Researcher: The target is a DNA-binding protein from Microbacteriaceae: MSTQALFTLREIAEQLSIPYEVVRDNVYAGRWPHSKFSERTRRMSAEDVERVRAMTHHEPSDPTRSEAHQRTKRMRELLRAV

The starting design is an antibody Fv: VH: QVQLQESGPGLVKPSETLSLTCTVSGGSVNSRDHSWGWIRQPPGKGLEWIGSILATEYIYYNPSLKSRVTISVDTSKNQFSLKMNSMTAADTAVYYCARVDIFIGDDDDGDDPYAWLYWGQGTLVTVSS VL: QSALTQPPSVSGAPGQRVAISCTGSSANSDDSDYVHWYQQLPRTAPKLLIYGGSNRPSGVPDRFSGSQSGTSASLVITGLQPEDEADYFCQSYDHSESRYVFGTGTKVTVL

Here is the predicted structure of the unmutated complex.
Amino acid sequence: MSTQALFTLREIAEQLSIPYEVVRDNVYAGRWPHSKFSERTRRMSAEDVERVRAMTHHEPSDPTRSEAHQRTKRMRELLRAV
Amino acid sequence: QVQLQESGPGLVKPSETLSLTCTVSGGSVNSRDHSWGWIRQPPGKGLEWIGSILATEYIYYNPSLKSRVTISVDTSKNQFSLKMNSMTAADTAVYYCARVDIFIGDDDDGDDPYAWLYWGQGTLVTVSS
Amino acid sequence: QSALTQPPSVSGAPGQRVAISCTGSSANSDDSDYVHWYQQLPRTAPKLLIYGGSNRPSGVPDRFSGSQSGTSASLVITGLQPEDEADYFCQSYDHSESRYVFGTGTKVTVL
Repeated sequence: MSTQALFTLREIAEQLSIPYEVVRDNVYAGRWPHSKFSERTRRMSAEDVERVRAMTHHEPSDPTRSEAHQRTKRMRELLRAV
Repeated sequence: QVQLQESGPGLVKPSETLSLTCTVSGGSVNSRDHSWGWIRQPPGKGLEWIGSILATEYIYYNPSLKSRVTISVDTSKNQFSLKMNSMTAADTAVYYCARVDIFIGDDDDGDDPYAWLYWGQGTLVTVSS
Repeated sequence: QSALTQPPSVSGAPGQRVAISCTGSSANSDDSDYVHWYQQLPRTAPKLLIYGGSNRPSGVPDRFSGSQSGTSASLVITGLQPEDEADYFCQSYDHSESRYVFGTGTKVTVL
């Protein structure tokens, strides 16, 4: 189902609403999954795009919760040694 | 017929900051399909890419210069700019602004070439006391 | 790599053929980008001469030709003319760093 069609990198740039050059660089640098048919012919499936969405997803952190916990943990370690 | 023109001081003192501006006419600096960049050439020597900006957002620098270079865009003036800190005599060069263009092929599914098609005339910047 | 290697100079008499090589500094790249060529006449800005390894922009005479295989590229000028006396630079692109890399440059002298 999901692997039946392959898209050109220009089509992928349109799907992701980003410049073609960004897609090209990430594919040619080996950072993004894709199908390589030749040195100059690269394609991406819908699964490849979903993997990129997962790879580039930024989950906003709560610095108060996370950093405060880490600071408290580090402080306890330091005070324990004393 | 896109045209690019560098402007800025031709003389900079050692340790000071170079500030150059490229004014674009016949096209928009706010294009998502183009990179705008700075390339320099010391007298009698080769070309060195300094950095570029794609779609007013994605900024890339030559790693050898990255620590002292800033590229920015002013879309209201249709300009992009270069700042380079801590200038030395080794930075004496002709500074070019330029645009990368895509060359869309026929019905080939391959990657399209991108090359520096439009160049400013260049401005000589001399670093001397 | 930081620069593409070119011979410092080549020369030929009018009507002759000259060739300029362009090679990567490590010579073991597996995914080289397109190589482009620029002509720089004295005291002028570079001008795009060949793009995508072998294509001529409008207005470039067909006596200029380019070819590319692996990490090597070549610019050939046939029927050399006095106005071809200039510096010639190759250029490639590093996708990992989003970086433009120029060759060391070749001065063509017409004897």

How does it sit?

Modeller: Numbering runs sequentially along each chain. VH L54 and Y58 lie against target P19, at the start of a helix, while VH Y114 touches target R10, Y20 and E21. In CDR-L3, VL Y93, H95 and S98 hydrogen-bond to target D25. CDR-L1 meets target R40, and VH D109 forms a salt bridge with target R43. All structures and effects here come from comparing computed predictions, and none is measured.

Researcher: Do VH D to Y at position 112, VL D to W at position 30 and VL H to K at position 95 together leave binding unchanged?

Modeller: No, predicted binding drops sharply. VL H95 originally lies against target R24, D25 and Y28, while both aspartates only graze the target. The variant has no reliable pose, so contacts cannot explain the loss.

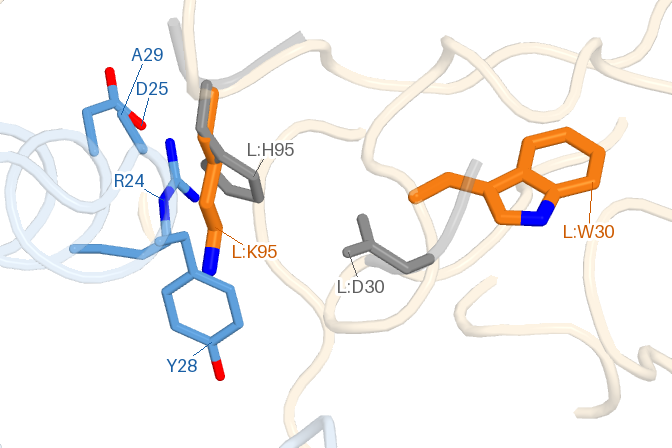
The VL edits at positions 95 and 30, overlaid on the earlier pose near target R24, D25 and Y28, with old side chains gray, new ones orange and target residues blue. Here and below, any dashes link polar atoms that lie close in one sampled model; the text goes by what most predictions agree on, which may be fewer bonds.

Researcher: With only VL H to K at position 95, would binding get stronger?

Modeller: No, it is predicted to stay about the same. Lysine keeps the packing but loses the hydrogen bond to target D25. That bond seems dispensable, and this edit alone does not account for the previous drop.

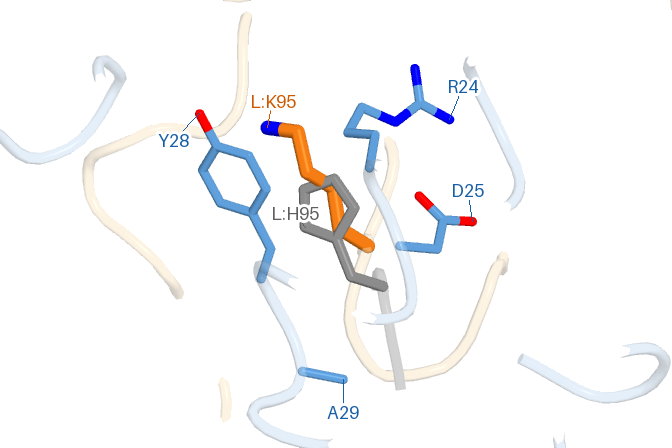
VL H to K at position 95, with target R24, D25, Y28 and A29.

Researcher: Is VL D to N at position 31 affinity-enhancing, affinity-reducing or neutral?

Modeller: Neutral, as modelled. Aspartate only brushes target Y28, E39 and R42, and asparagine brushes just E39, so the charge appears to matter little. The starting design remains the running best.

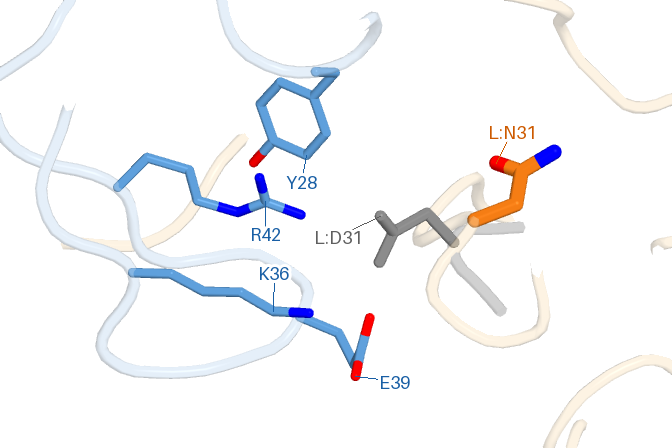
VL D to N at position 31, with target Y28, E39 and R42.

Researcher: If we make VH I to P at position 104, do we lose affinity?

Modeller: No, we gain predicted affinity, and this becomes the running best. Neither residue holds a steady target contact, but the pose shifts: the VH G110 backbone hydrogen-bonds to target R10, and VH Y114 to target E21. Proline restricts the backbone, so it may help by shaping CDR-H3.

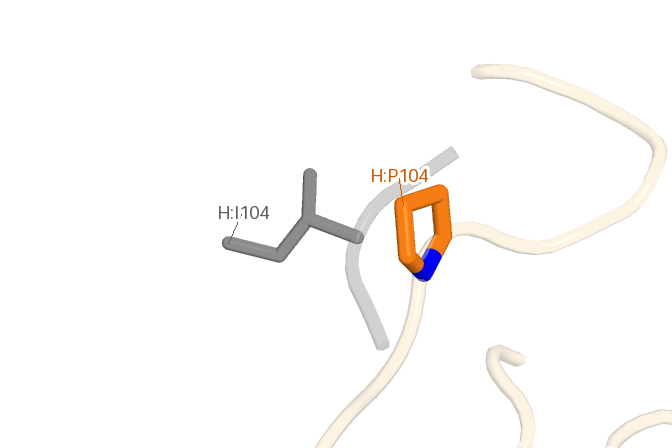
VH I to P at position 104, with the old binder overlaid on the new pose and no target residue near enough to show.

Researcher: How would you classify VH Y to F at position 58, VH D to E at position 111 and VL S to E at position 32 together?

Modeller: Detrimental to predicted affinity. VH F58 still covers target P19 and V22. VH E111 gains a salt bridge to target R24 but loses the aspartate's hydrogen bonds to target Y20 and R40. VL E32 loses touch with target Y28 and stays beside the similarly charged target E39. Either glutamate might be responsible.

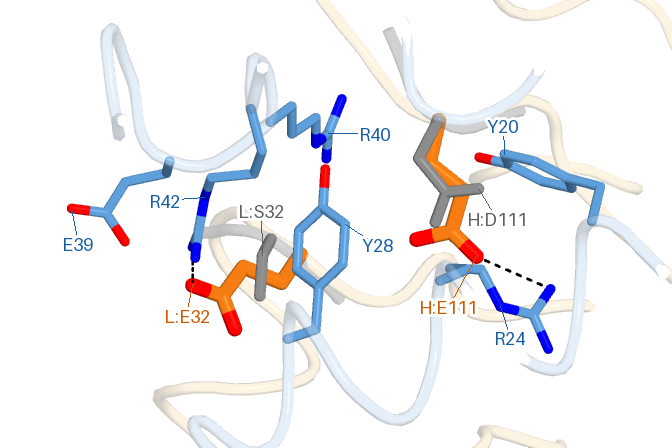
The edits at VH position 111 and VL position 32, with target Y20, R24, Y28, E39 and R40.

Researcher: What is the effect of VL S to W at position 32?

Modeller: Positive, and by a large predicted margin, so it joins the running best. Serine's packing against target Y28 and E39 gives way to a backbone hydrogen bond with target R40. The pose shifts again, bringing VH S35 to target E21 and VH I102 to target Y20. With no packing by the tryptophan ring, the gain may come from this repositioning.

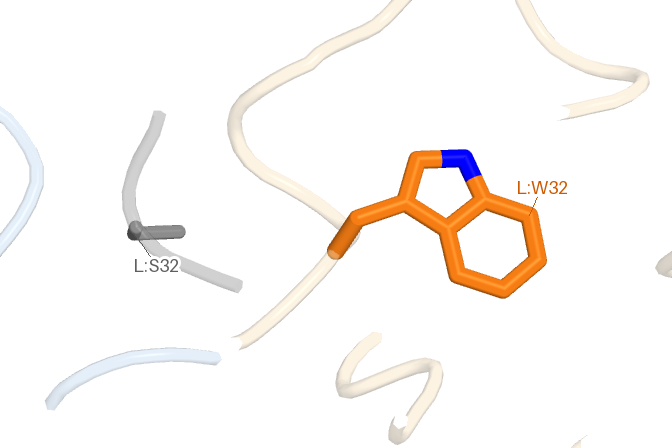
VL S to W at position 32, with the old binder overlaid on the new pose and no target residue near enough to show.

Researcher: Do VH L to Y at position 54, VH Y to S at position 58 and VL S to A at position 29 leave binding unchanged?

Modeller: No, modelled binding falls steeply. VH Y54 reaches beyond target P19 to E21 and V22, but VH S58 no longer covers P19 and V22. VL A29 lacks the hydroxyl that bonded to target E39. The blame cannot be divided among them.

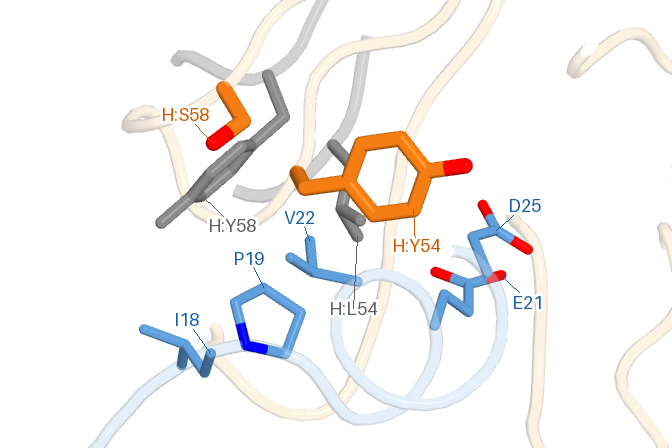
The VH edits at positions 54 and 58, with target P19, E21 and V22.

Researcher: Would VH Y to F at position 58 alone strengthen binding?

Modeller: No, the prediction is about the same. Both rings rest on target P19 and V22, suggesting that this nonpolar patch has little use for the hydroxyl. Tyrosine stays.

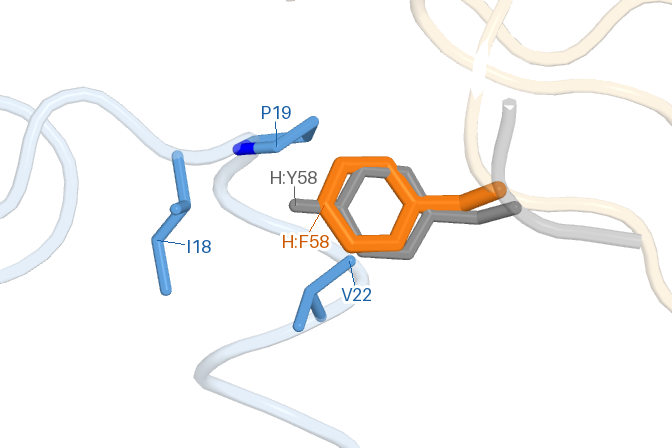
VH Y to F at position 58, with target I18, P19 and V22.

Researcher: How would you classify VH I to V at position 102?

Modeller: Affinity-reducing, in the prediction. Valine still meets target Y20 and adds target R10, so the contacts offer no clear explanation. The shorter side chain may fill the space less well.

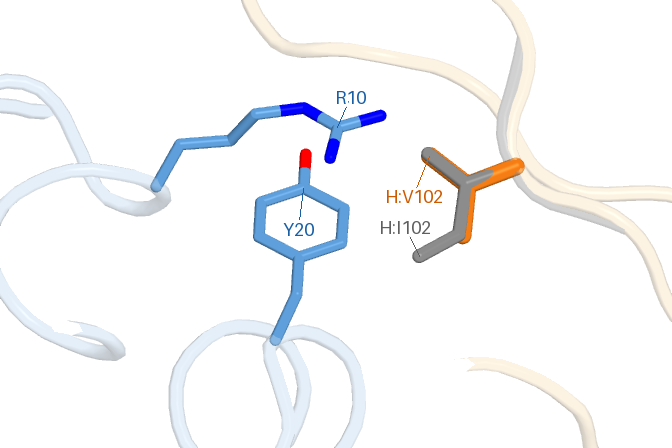
VH I to V at position 102, with target R10 and Y20.

Researcher: If we make VH D to G at position 111, do we lose affinity?

Modeller: Yes, predicted affinity falls a long way. In the running best, this CDR-H3 aspartate forms a salt bridge with target R43 and hydrogen-bonds to target Y28 and the backbone of target R40 and R42. Glycine retains only glancing contacts. A short acidic side chain seems well matched to this arginine-rich stretch.

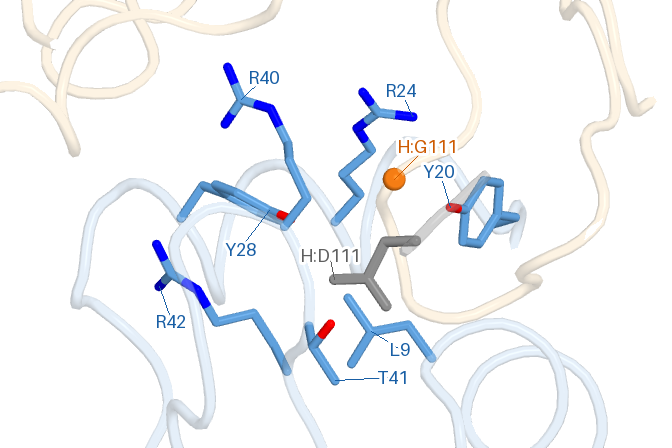
VH D to G at position 111, with target R24, Y28, R40, T41 and R42.

Researcher: Are VH S to Y at position 35, VH Y to N at position 114 and VL S to Y at position 98 together enhancing, neutral or detrimental?

Modeller: Strongly detrimental, as computed. VH Y35 keeps the hydrogen bond to target E21, but VH N114 loses the ring's packing on target E21 and R24. VL Y98 trades a hydrogen bond to target D25 for packing there and a bond to target R31. Lost packing or added bulk could each contribute.

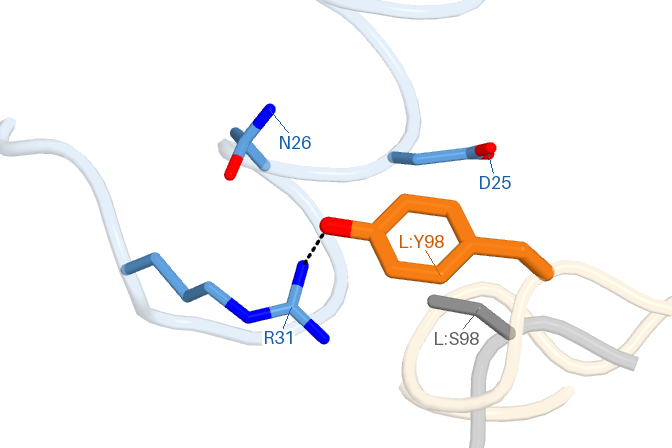
VL S to Y at position 98, with target D25, N26 and R31.

Researcher: What does VL Y to R at position 34 do to binding?

Modeller: The predicted effect is negative. Arginine lies against target R40 as tyrosine does, but puts positive charge near both R40 and target R24. Repulsion is the likely cost, and neighbouring VL D33 loses its backbone bond to R40.

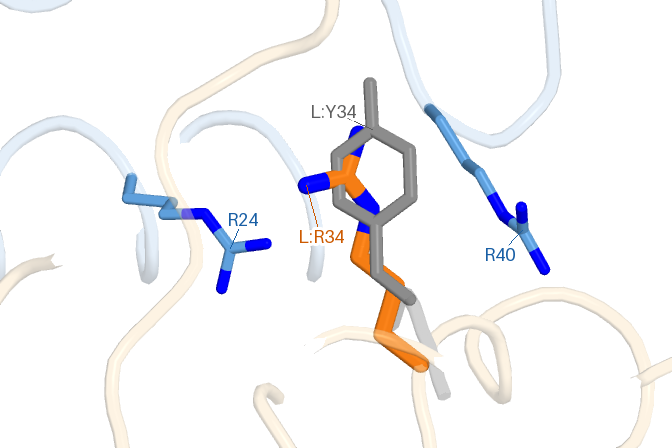
VL Y to R at position 34, with target R24 and R40.

Researcher: Do VH D to N at position 111, VL Y to Q at position 34 and VL Y to A at position 93 leave binding unchanged?

Modeller: No, expected binding goes down heavily. The edits remove the charge facing target R43 and the rings against target R40 and D25. No dependable pose emerges, so their separate effects are unknown.

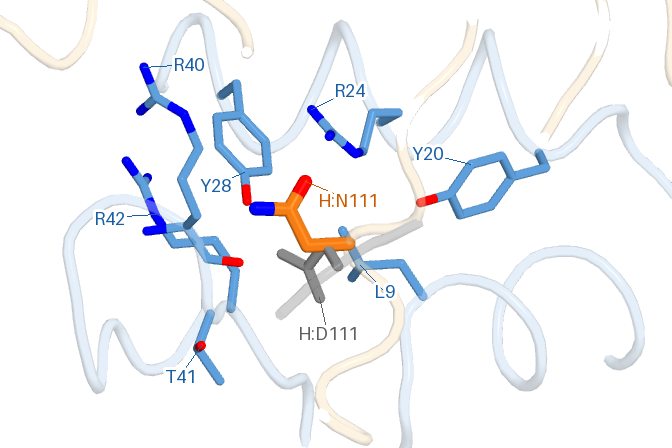
VH D to N at position 111, overlaid on the earlier pose near target R24, Y28, R40 and R42.

Researcher: With VH R to S at position 32, I to M at position 102 and D to L at position 111, would binding get stronger?

Modeller: No, it is predicted to weaken greatly. VH position 32 touches lightly either way, while VH M102 loses the packing on target Y20. VH L111 keeps much of the aspartate's packing, but neither the salt bridge to target R43 nor the hydrogen bond to target Y28. That fits a need for aspartate, without isolating it.

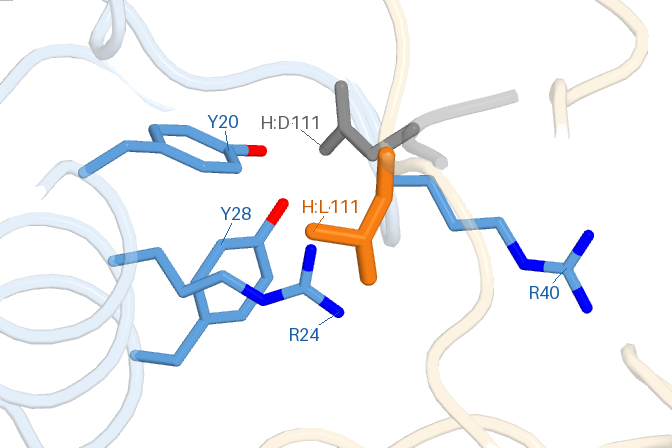
VH D to L at position 111, with the old binder overlaid on the new pose near target Y20, R24, Y28 and R40.

Researcher: Is VH P to Q at position 113 affinity-enhancing, affinity-reducing or neutral?

Modeller: Markedly affinity-reducing, as modelled. Proline only skims target R24, and glutamine makes no lasting contact. Yet VH I102 comes off target Y20 and VH D111 off R24, so the proline probably holds CDR-H3 in shape.

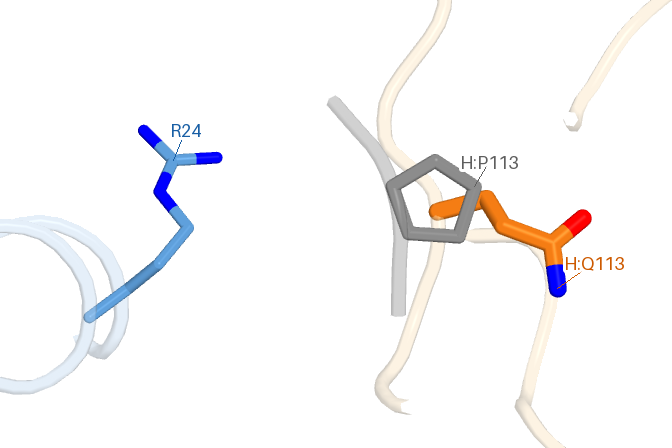
VH P to Q at position 113, with target R24.

Researcher: If we make VL D to N at position 33, do we lose affinity?

Modeller: Yes, the predicted loss is large. The salt bridge to target R24 and the backbone hydrogen bond to target R40 both disappear. Asparagine is almost the same size, which points to charge as the important feature.

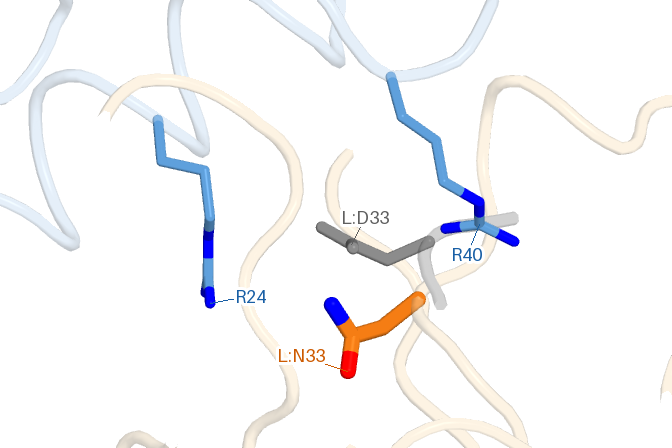
VL D to N at position 33, with target R24 and R40.

Researcher: How would you classify VH D to Y at position 109, VL W to S at position 32 and VL Y to K at position 93 together?

Modeller: Enhancing for predicted affinity, and all three enter the running best. VL K93 replaces packing on target D25 with salt bridges to target E21 and D25. VH Y109 keeps the backbone bond to target R43 but drops that to T41. The restored VL S32 keeps the backbone bond to target R40 and touches E39. Pairing lysine with the acidic helix face is a plausible cause, though it is not isolated.

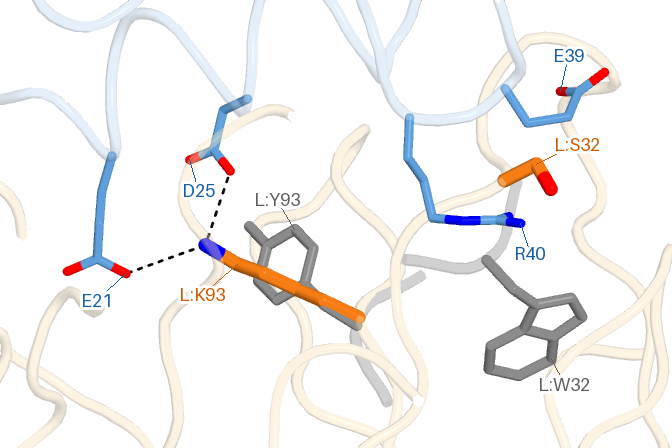
The VL edits at positions 32 and 93, with target E21, D25, E39 and R40.

Researcher: And VH I to P at position 102?

Modeller: Negative, by prediction. Isoleucine now rests against target R10 and Y20, whereas proline hardly reaches R10. As with valine, a smaller side chain seems to fit less well, so isoleucine stays.

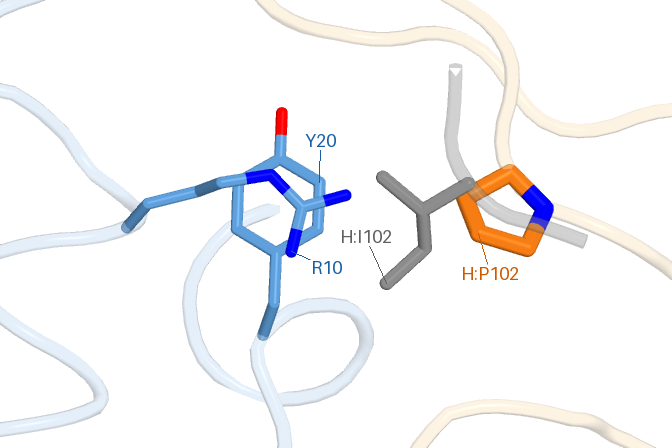
VH I to P at position 102, with target R10 and Y20.

Researcher: Which design is best overall?

Modeller: The one carrying VH P104, VH Y109 and VL K93, with VL position 32 back at serine. It has a confidently modelled interface and is predicted to bind far better than the start.

Its sequence is: VH: QVQLQESGPGLVKPSETLSLTCTVSGGSVNSRDHSWGWIRQPPGKGLEWIGSILATEYIYYNPSLKSRVTISVDTSKNQFSLKMNSMTAADTAVYYCARVDIFPGDDDYGDDPYAWLYWGQGTLVTVSS VL: QSALTQPPSVSGAPGQRVAISCTGSSANSDDSDYVHWYQQLPRTAPKLLIYGGSNRPSGVPDRFSGSQSGTSASLVITGLQPEDEADYFCQSKDHSESRYVFGTGTKVTVL

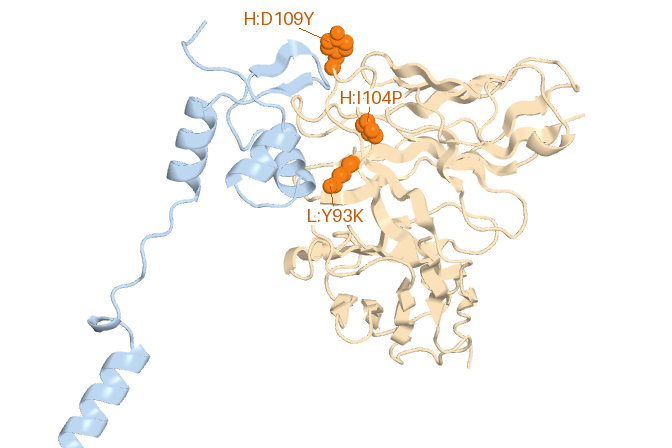
The whole final complex, with the target pale blue, the binder pale orange and side chains that differ from the start as orange spheres.

Researcher: What does this target want from a binder?

Modeller: The predictions favor matched charges: aspartate at VH position 111 for target R43, aspartate at VL position 33 for target R24 and, less certainly, lysine at VL position 93 for target E21 and D25. They favor isoleucine at VH position 102 against target Y20, and tyrosine at VL position 34 against target R40. Either tested ring serves at VH position 58, over target P19 and V22. Prolines at VH positions 104 and 113 appear to support CDR-H3 while making little contact themselves.

They argue against neutralizing those aspartates, shrinking VH I102, replacing VH P113, or placing positive charge beside target R24 and R40 at VL position 34.